# Mutating an antibody against a bacterial single-stranded DNA-binding protein

An aspartate stands out from a loop on a surface rich in arginine and lysine. That surface belongs to our target, a bacterial single-stranded DNA-binding protein, and our binder is an antibody Fv. All structures and effects here come from computation rather than experiment.

Target: MNNITNDCRFLGRLVSDPNLIKTKNDVDLVTFTLAIPEYRKERTGEKKRNVSYFDFEAWDTGATTIAKYSRKGDEIFVHASARPNNWTDKAGRKNYQVKFRVKEFKLFNYHSDDKETGDTQEEEVTQEEFNTV

Starting antibody: VH: QVQLQQSGAELMKPGASVKISCKSTGYDFANHTMEWIKQRPGHGLEWIGEILPLFDRTNYNEKFKGKATFTADTSSNTAYMQLSSLTFEDSAVYYCARNLLPPPGSDDGYWGQGTSVTVSS VL: DIVMTQSPSSLSASLGGRVTITCKASQDIIDFLGWYQHRPGKGPRLLIHYANMLRPGIPSRFSGGGSGRDYSFNISNLEPEDIATYYCLQGDRRNTFGGGTKLEIK

Predicted starting complex, target first:
Amino acid sequence: MNNITNDCRFLGRLVSDPNLIKTKNDVDLVTFTLAIPEYRKERTGEKKRNVSYFDFEAWDTGATTIAKYSRKGDEIFVHASARPNNWTDKAGRKNYQVKFRVKEFKLFNYHSDDKETGDTQEEEVTQEEFNTV
Amino acid sequence: QVQLQQSGAELMKPGASVKISCKSTGYDFANHTMEWIKQRPGHGLEWIGEILPLFDRTNYNEKFKGKATFTADTSSNTAYMQLSSLTFEDSAVYYCARNLLPPPGSDDGYWGQGTSVTVSS
Amino acid sequence: DIVMTQSPSSLSASLGGRVTITCKASQDIIDFLGWYQHRPGKGPRLLIHYANMLRPGIPSRFSGGGSGRDYSFNISNLEPEDIATYYCLQGDRRNTFGGGTKLEIK
């Protein structure tokens, strides 16, 4: 059972446009943050929503696809692995964070960046080339 | 450090067009969405729209479609907004801004100083 | 587009007092909400983002709350520099400002 030990799935909405970067090795990297709502029922029967915010990165053709076809507020499904993102700031404080590396994703509500024809055509974009790691 | 420097005040006649610039320094211009905001006295703040320079991707508030046009020049790190067919209602202060609602943990959220446009006969 | 209904349109309050401003969205914006301060002669400044998260360097006497369609903003312990117009902003896919609330201090 390969990869079962680090296997995360999220359905969330982008809190900002994806940030596309080209690394010094000419590799595309996209970073983005998802808002992930969770619902629970209070004793009174009232539903309560909490929103969690997690950071993601995607590489190569997945990076350019996410950056081109998604924007703030769009829903995305990601299958990811959790990665440590630790650092020490200038004051000597240690920061322990987690960032998720995207393996697979499915875009909803994508946007074309070309046309002002009055009709934005929604097209479901599924990117699966990440699977060949 | 990111700074957004806008072009100076404009005095225009009705029916003319004006082009406002917003020059970015201190960061990667192409990969960051630039927002445009109108502030008309007595009417508060209005979002006009945005451009992502890398993909020339624009998103306009429906109210401003046909009024505003966004462009960007990545060689000079400058975003532009053109307002066409000016009327008295276009008299306002116009801002560029880099991110109106930054994600948690981000130190983004930079604004230009504003550009006053006055339309008078 | 999402409509933001902000109330009241103006407020007058005493130093050291407390005020509450509300915004109602026309649909669920899932906490994609910020609160801006626009003081005379200054550019707009984001105080609170994602409904209740204080921006770095913003005093804790500013607070936000709510969810779904209904959001609130509070200033306690009012100070003279709080004289400003305050706006909510929704950022779900597109951006919409509320109509603003002009705060005066007696």

HC and LC mark the antibody's heavy and light chains, each numbered sequentially. The aspartate is target D17. Each mutant is built on the running best and compared with it.

## HC H32→Y and LC N95→Y

Q: HC H32, in CDR-H1, has no stable contact, while LC N95, in CDR-L3, hydrogen-bonds to target K72. Is complex formation predicted to be favored or disfavored by tyrosine at both?

A: Favored, and both mutations carry forward. HC Y32 rests against target N19, and LC Y95 against target K72, although HC N59 leaves target R71. The broad rings probably add buried surface, but we cannot divide the credit.

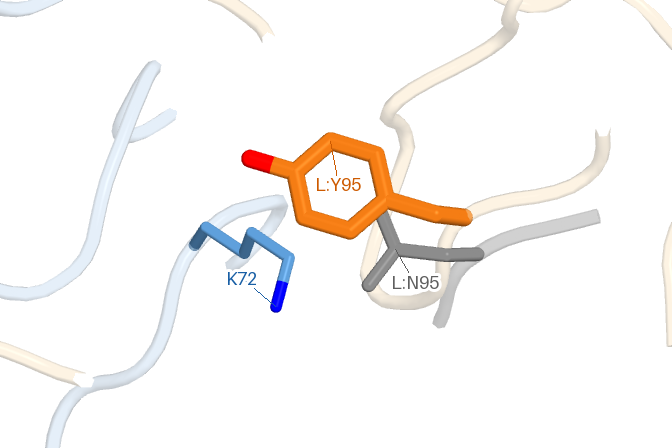
LC N95→Y beside target K72, with the old side chain gray, the new one orange and target residues blue. Only one of the repeated predictions is pictured each time, with dashes for its possible hydrogen bonds; a bond that most other predictions lack is treated as absent in the text.

## HC R57→K and LC Y95→T

Q: HC R57, in CDR-H2, forms a salt bridge with target D17, hydrogen-bonds to the backbone of K68 and lies against R71. LC Y95 touches target K72. Do lysine and threonine, respectively, compromise predicted recognition?

A: Yes, severely. No reliable complex emerges. Lysine keeps the charge but lacks arginine's flat, branched hydrogen-bonding group, and threonine is far smaller than tyrosine. Either could matter.

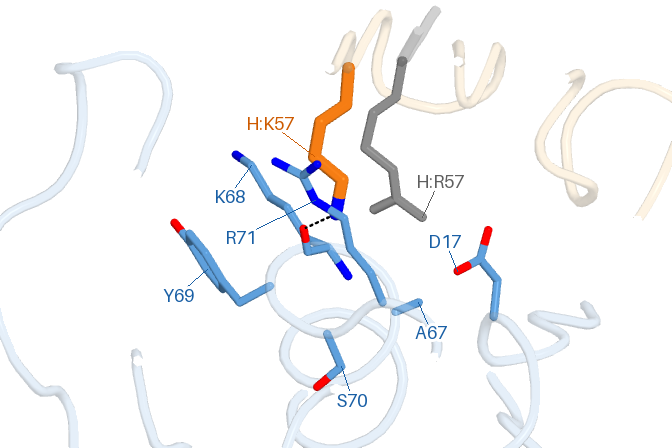
HC R57→K with target D17 and A67 through R71.

## HC Y32→W, LC G91→F and LC D92→S

Q: HC Y32 contacts target N19. In CDR-L3, LC G91 grazes target K72, and LC D92 pairs with target R13. True or false: tryptophan, phenylalanine and serine here would favor predicted binding.

A: False; they strongly disfavor it. The antibody's placement becomes uncertain, perhaps through crowding by larger rings or loss of the salt bridge.

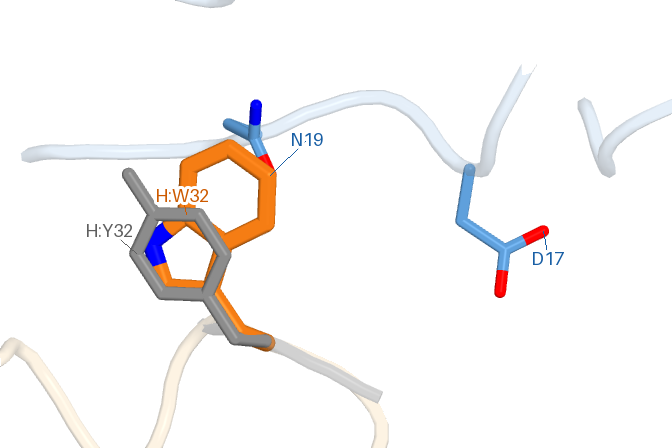
HC Y32→W laid onto the earlier pose, near target D17 and N19.

## HC P103→L

Q: HC P103, in CDR-H3, sits against target V15. Does leucine favor or disfavor the modelled complex?

A: It disfavors it greatly, leaving no trustworthy binding mode. This mutation stands alone, so hydrophobicity is evidently not enough. Proline's compact ring may both fit the space and shape the loop.

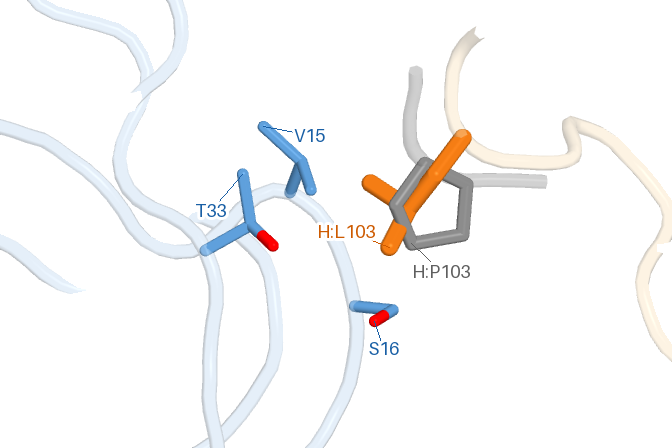
HC P103→L with target V15, S16 and T33.

## HC T33→L, LC Y50→G and LC R93→P

Q: HC T33 hydrogen-bonds to target D17. LC Y50, in CDR-L2, covers target V15 and Y53. LC R93 pairs with target D74, touches G73 and bonds to K72 through its backbone. Do leucine, glycine and proline compromise predicted recognition?

A: Yes, badly, and no dependable structure results. The mutations remove a hydroxyl, a ring and a charge together, so the cause stays open.

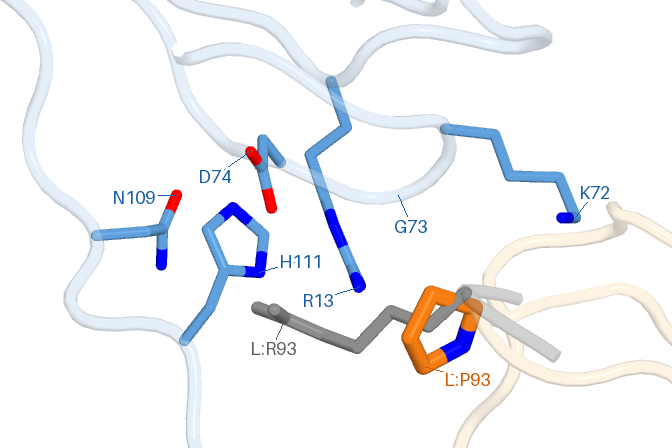
LC R93→P laid onto the earlier pose, near target R13, K72, G73 and D74.

## HC N31→S, LC D31→P and LC Y50→V

Q: HC N31 touches target L20 and hydrogen-bonds to its backbone. LC D31, in CDR-L1, pairs with target R49, and LC Y50 covers target V15 and Y53. True or false: serine, proline and valine would favor predicted binding.

A: True, and all three join the running best. HC S31 keeps the backbone bond. LC P31 gives up the salt bridge but nestles against target A35 and Y53, and LC V50 still touches target Y53. LC F32 trades target A35 for G73. Compact side chains may fit these strands more closely, though none is tested alone.

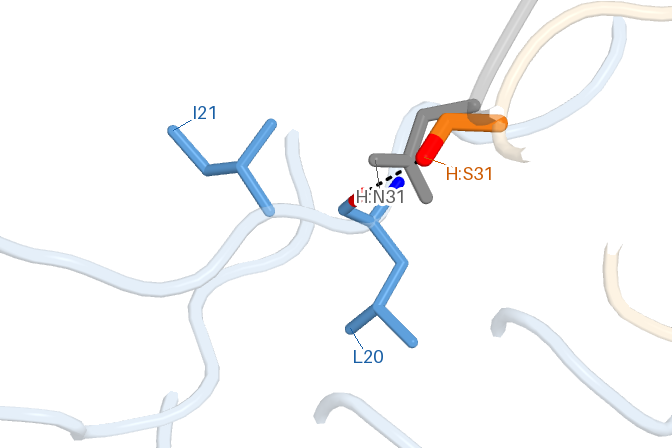
HC N31→S with target L20 and I21.

## HC P102→G, LC V50→Y and LC D92→L

Q: HC P102 has no lasting contact, LC V50 touches target Y53, and LC D92 pairs with target R13. Do glycine, tyrosine and leucine favor or disfavor the predicted complex?

A: They disfavor it heavily, and the antibody docks differently. LC L92 meets target Y69, while HC G102 and LC Y50 hold no steady contact. Tyrosine suited the original pose earlier, so the lost salt bridge or a looser CDR-H3 seems the likelier cause.

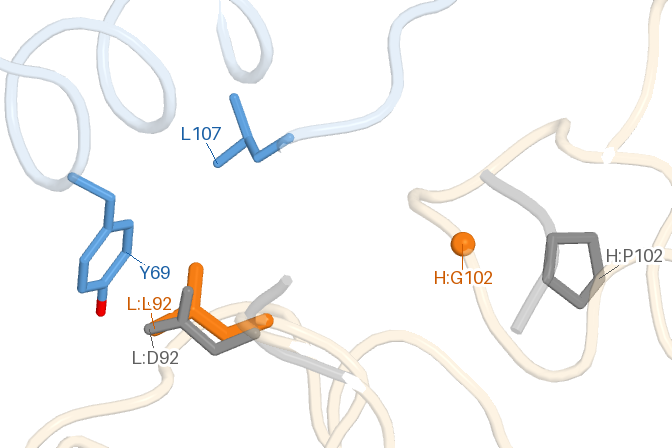
LC D92→L and HC P102→G with target Y69 and L107, the old binder laid onto the new pose.

## HC S31→N and HC Y32→H

Q: HC S31 bonds to the backbone of target L20, and HC Y32 leans on target N19. Does restoring the starting residues compromise predicted recognition?

A: Yes. HC H32 hydrogen-bonds to target N19, but HC N31 touches target L20 without the backbone bond, and HC R57 loses its bond to the backbone of target S70. The serine and tyrosine appear to fit better as a pair.

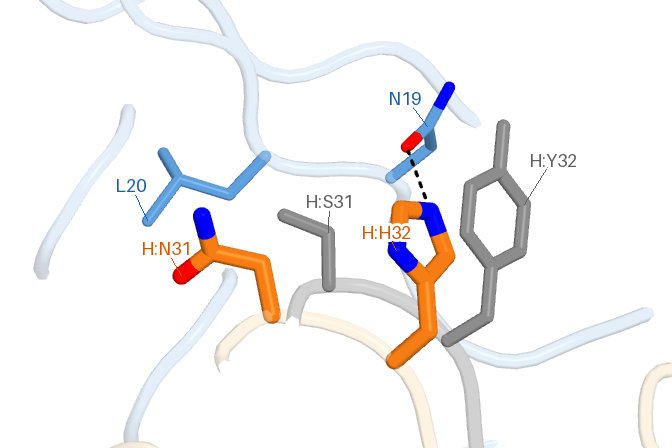
HC S31→N and HC Y32→H with target N19 and L20.

## HC S31→I and HC R57→L

Q: HC S31 bonds to target L20's backbone, while HC R57 links target D17 with the backbones of K68 and S70. True or false: isoleucine and leucine would favor predicted binding.

A: False; they disfavor it sharply, and no convincing arrangement is found. Neither side chain can hydrogen-bond, which plausibly leaves those polar groups without partners.

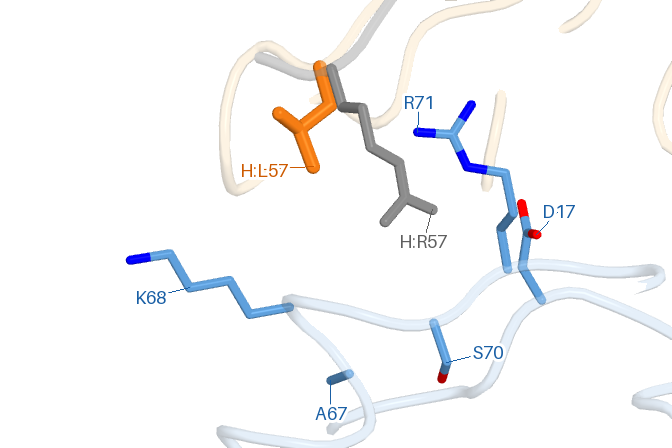
HC R57→L laid onto the earlier pose, near target D17, A67, K68, S70 and R71.

## HC F55→W and LC F32→W

Q: HC F55 lies on target A67 and K68, in a helix. LC F32 spans target R13, L14, V15 and G73. Do two tryptophans favor or disfavor the computed complex?

A: They disfavor it by a wide margin. HC W55 keeps its partners, and LC W32 even hydrogen-bonds to the backbone of target L14 and V15, though it leaves G73. LC I30 loses target R49, and LC M53 loses target Y53. The added bulk may displace neighbors, but the contacts hardly explain so large a drop.

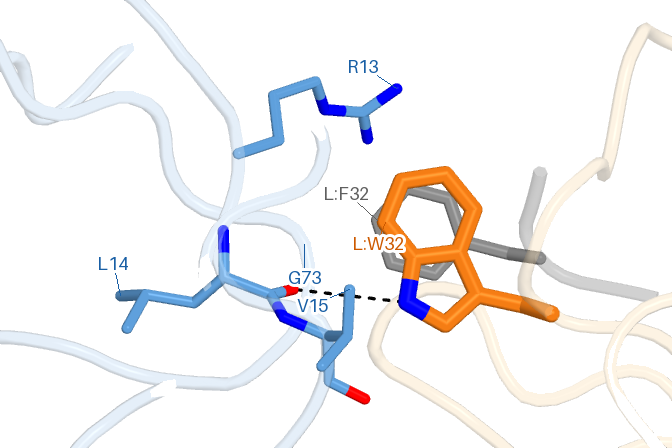
LC F32→W with target R13, L14, V15 and G73.

## HC R57→L and LC R93→G

Q: HC R57 pairs with target D17, and LC R93 with target D74, though each also sits near a target arginine. Do leucine and glycine compromise predicted recognition?

A: Yes, profoundly; the model cannot settle on a complex. The salt bridges probably outweigh any repulsion, although their separate contributions are unknown.

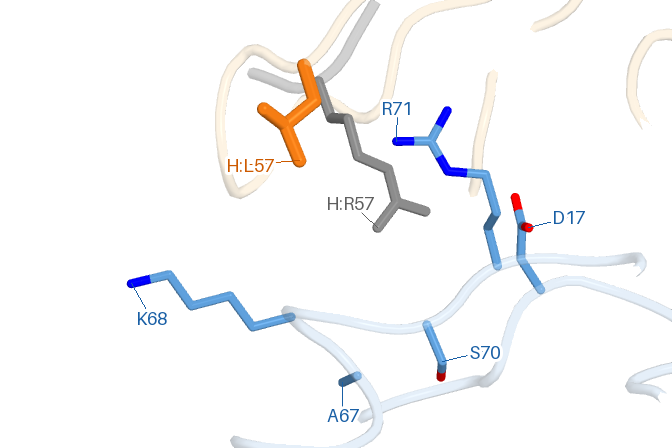
HC R57→L laid onto the earlier pose, beside target D17, A67, K68, S70 and R71.

## HC L101→Y, HC P103→Y and LC G91→E

Q: HC L101 brushes target V15, HC P103 fits against target V15, S16 and T33, and LC G91 skims target K72. True or false: two tyrosines and a glutamate would favor predicted binding.

A: False; they disfavor it greatly, with no credible docking. All three add bulk, and the earlier leucine result makes HC P103 a reasonable suspect.

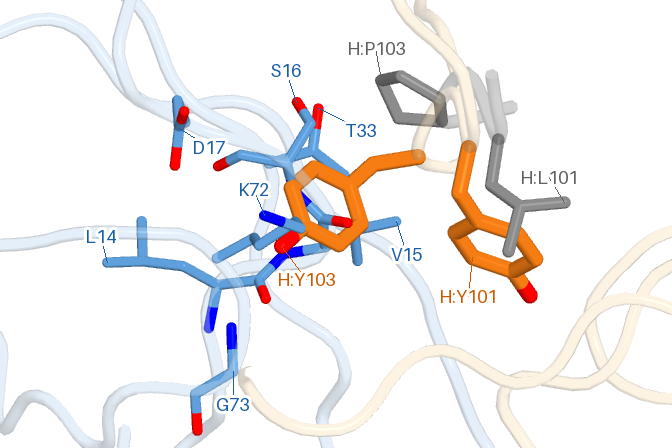
HC P103→Y and HC L101→Y laid onto the earlier pose, near target L14 through D17, T33, K72 and G73.

## LC I30→L

Q: LC I30, in CDR-L1, rests on target R49. Does leucine favor or disfavor the predicted complex?

A: It favors it, and becomes part of the running best. LC L30 keeps target R49 and also reaches V51. Branching farther from the backbone apparently brings the same nonpolar volume into better contact with the strand.

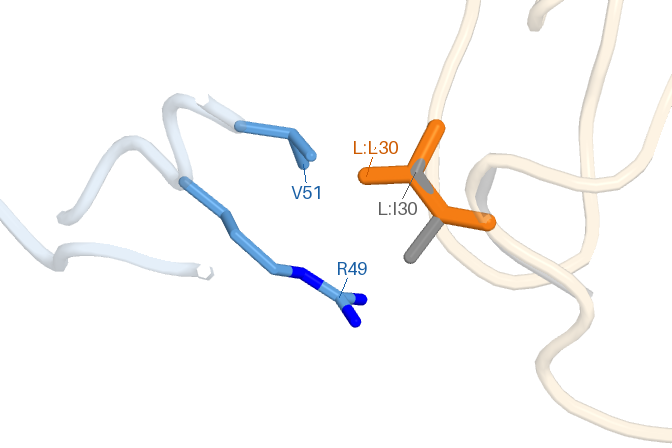
LC I30→L with target R49 and V51.

## HC P103→K, LC D28→E and LC L30→E

Q: HC P103 touches target V15, S16 and T33. LC D28 pairs with target R49, and LC L30 covers target R49 and V51. Do a lysine and two glutamates compromise predicted recognition?

A: Yes, though the complex still forms in the model. HC K103 keeps target V15 and T33 but loses S16. LC E30 retains its contacts and takes over the salt bridge, while LC E28 disengages. The bridge merely moves, and charges now occupy formerly nonpolar positions, which may be costly.

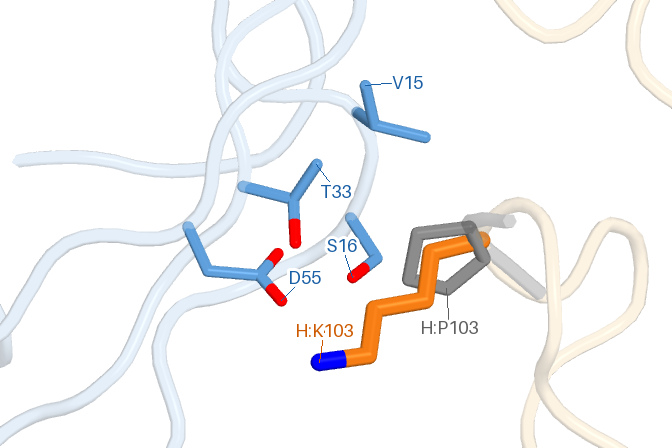
HC P103→K with target V15, S16, T33 and D55.

## HC F55→Y, LC M53→K and LC R93→N

Q: HC F55 contacts target A67 and K68, LC M53 touches target Y53, and LC R93 engages target K72, G73 and D74. True or false: tyrosine, lysine and asparagine would favor predicted binding.

A: False; they disfavor it. HC Y55 and LC K53 keep their partners, but LC N93 retains only the backbone bond to target K72. HC R57 also loses its salt bridge to target D17. The missing charge pairs are a likely explanation.

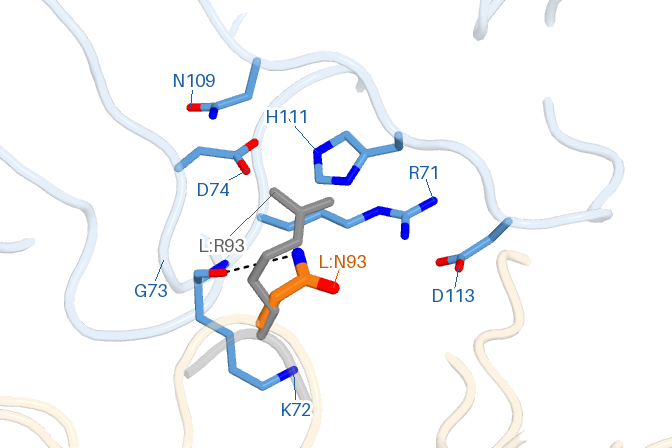
LC R93→N with target R71 through D74, N109, H111 and D113.

## What this target wants

The overall best carries HC N31→S and H32→Y with LC I30→L, D31→P, Y50→V and N95→Y. Its predicted binding is far better than the start's, and its interface is modelled with confidence.

Final antibody: VH: QVQLQQSGAELMKPGASVKISCKSTGYDFASYTMEWIKQRPGHGLEWIGEILPLFDRTNYNEKFKGKATFTADTSSNTAYMQLSSLTFEDSAVYYCARNLLPPPGSDDGYWGQGTSVTVSS VL: DIVMTQSPSSLSASLGGRVTITCKASQDILPFLGWYQHRPGKGPRLLIHVANMLRPGIPSRFSGGGSGRDYSFNISNLEPEDIATYYCLQGDRRYTFGGGTKLEIK

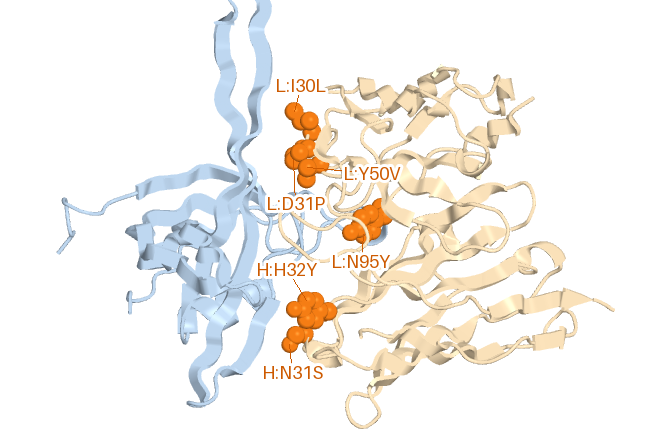
The final complex, with the target pale blue, the binder pale orange and the changed side chains as orange spheres.

The predictions favor complementary charges: HC R57 at target D17, supported by the HC T33 hydroxyl, LC R93 at target D74, LC D92 at target R13, and LC D28 at target R49.

They favor compact nonpolar side chains over the strands: LC L30 on target R49 and V51, LC P31 and V50 around target Y53, and HC P103 against target V15. HC S31 supplies a small polar partner for target L20's backbone. Tyrosines at HC 32 and LC 95 cover target N19 and K72, while phenylalanines at HC 55 and LC 32 lie against target A67 and V15, respectively.

They discourage replacing HC P103, removing the salt bridges, or enlarging both phenylalanines to tryptophan. Only HC P103→L and LC I30→L are tested alone, so the other preferences are inferred from combinations and modelled contacts.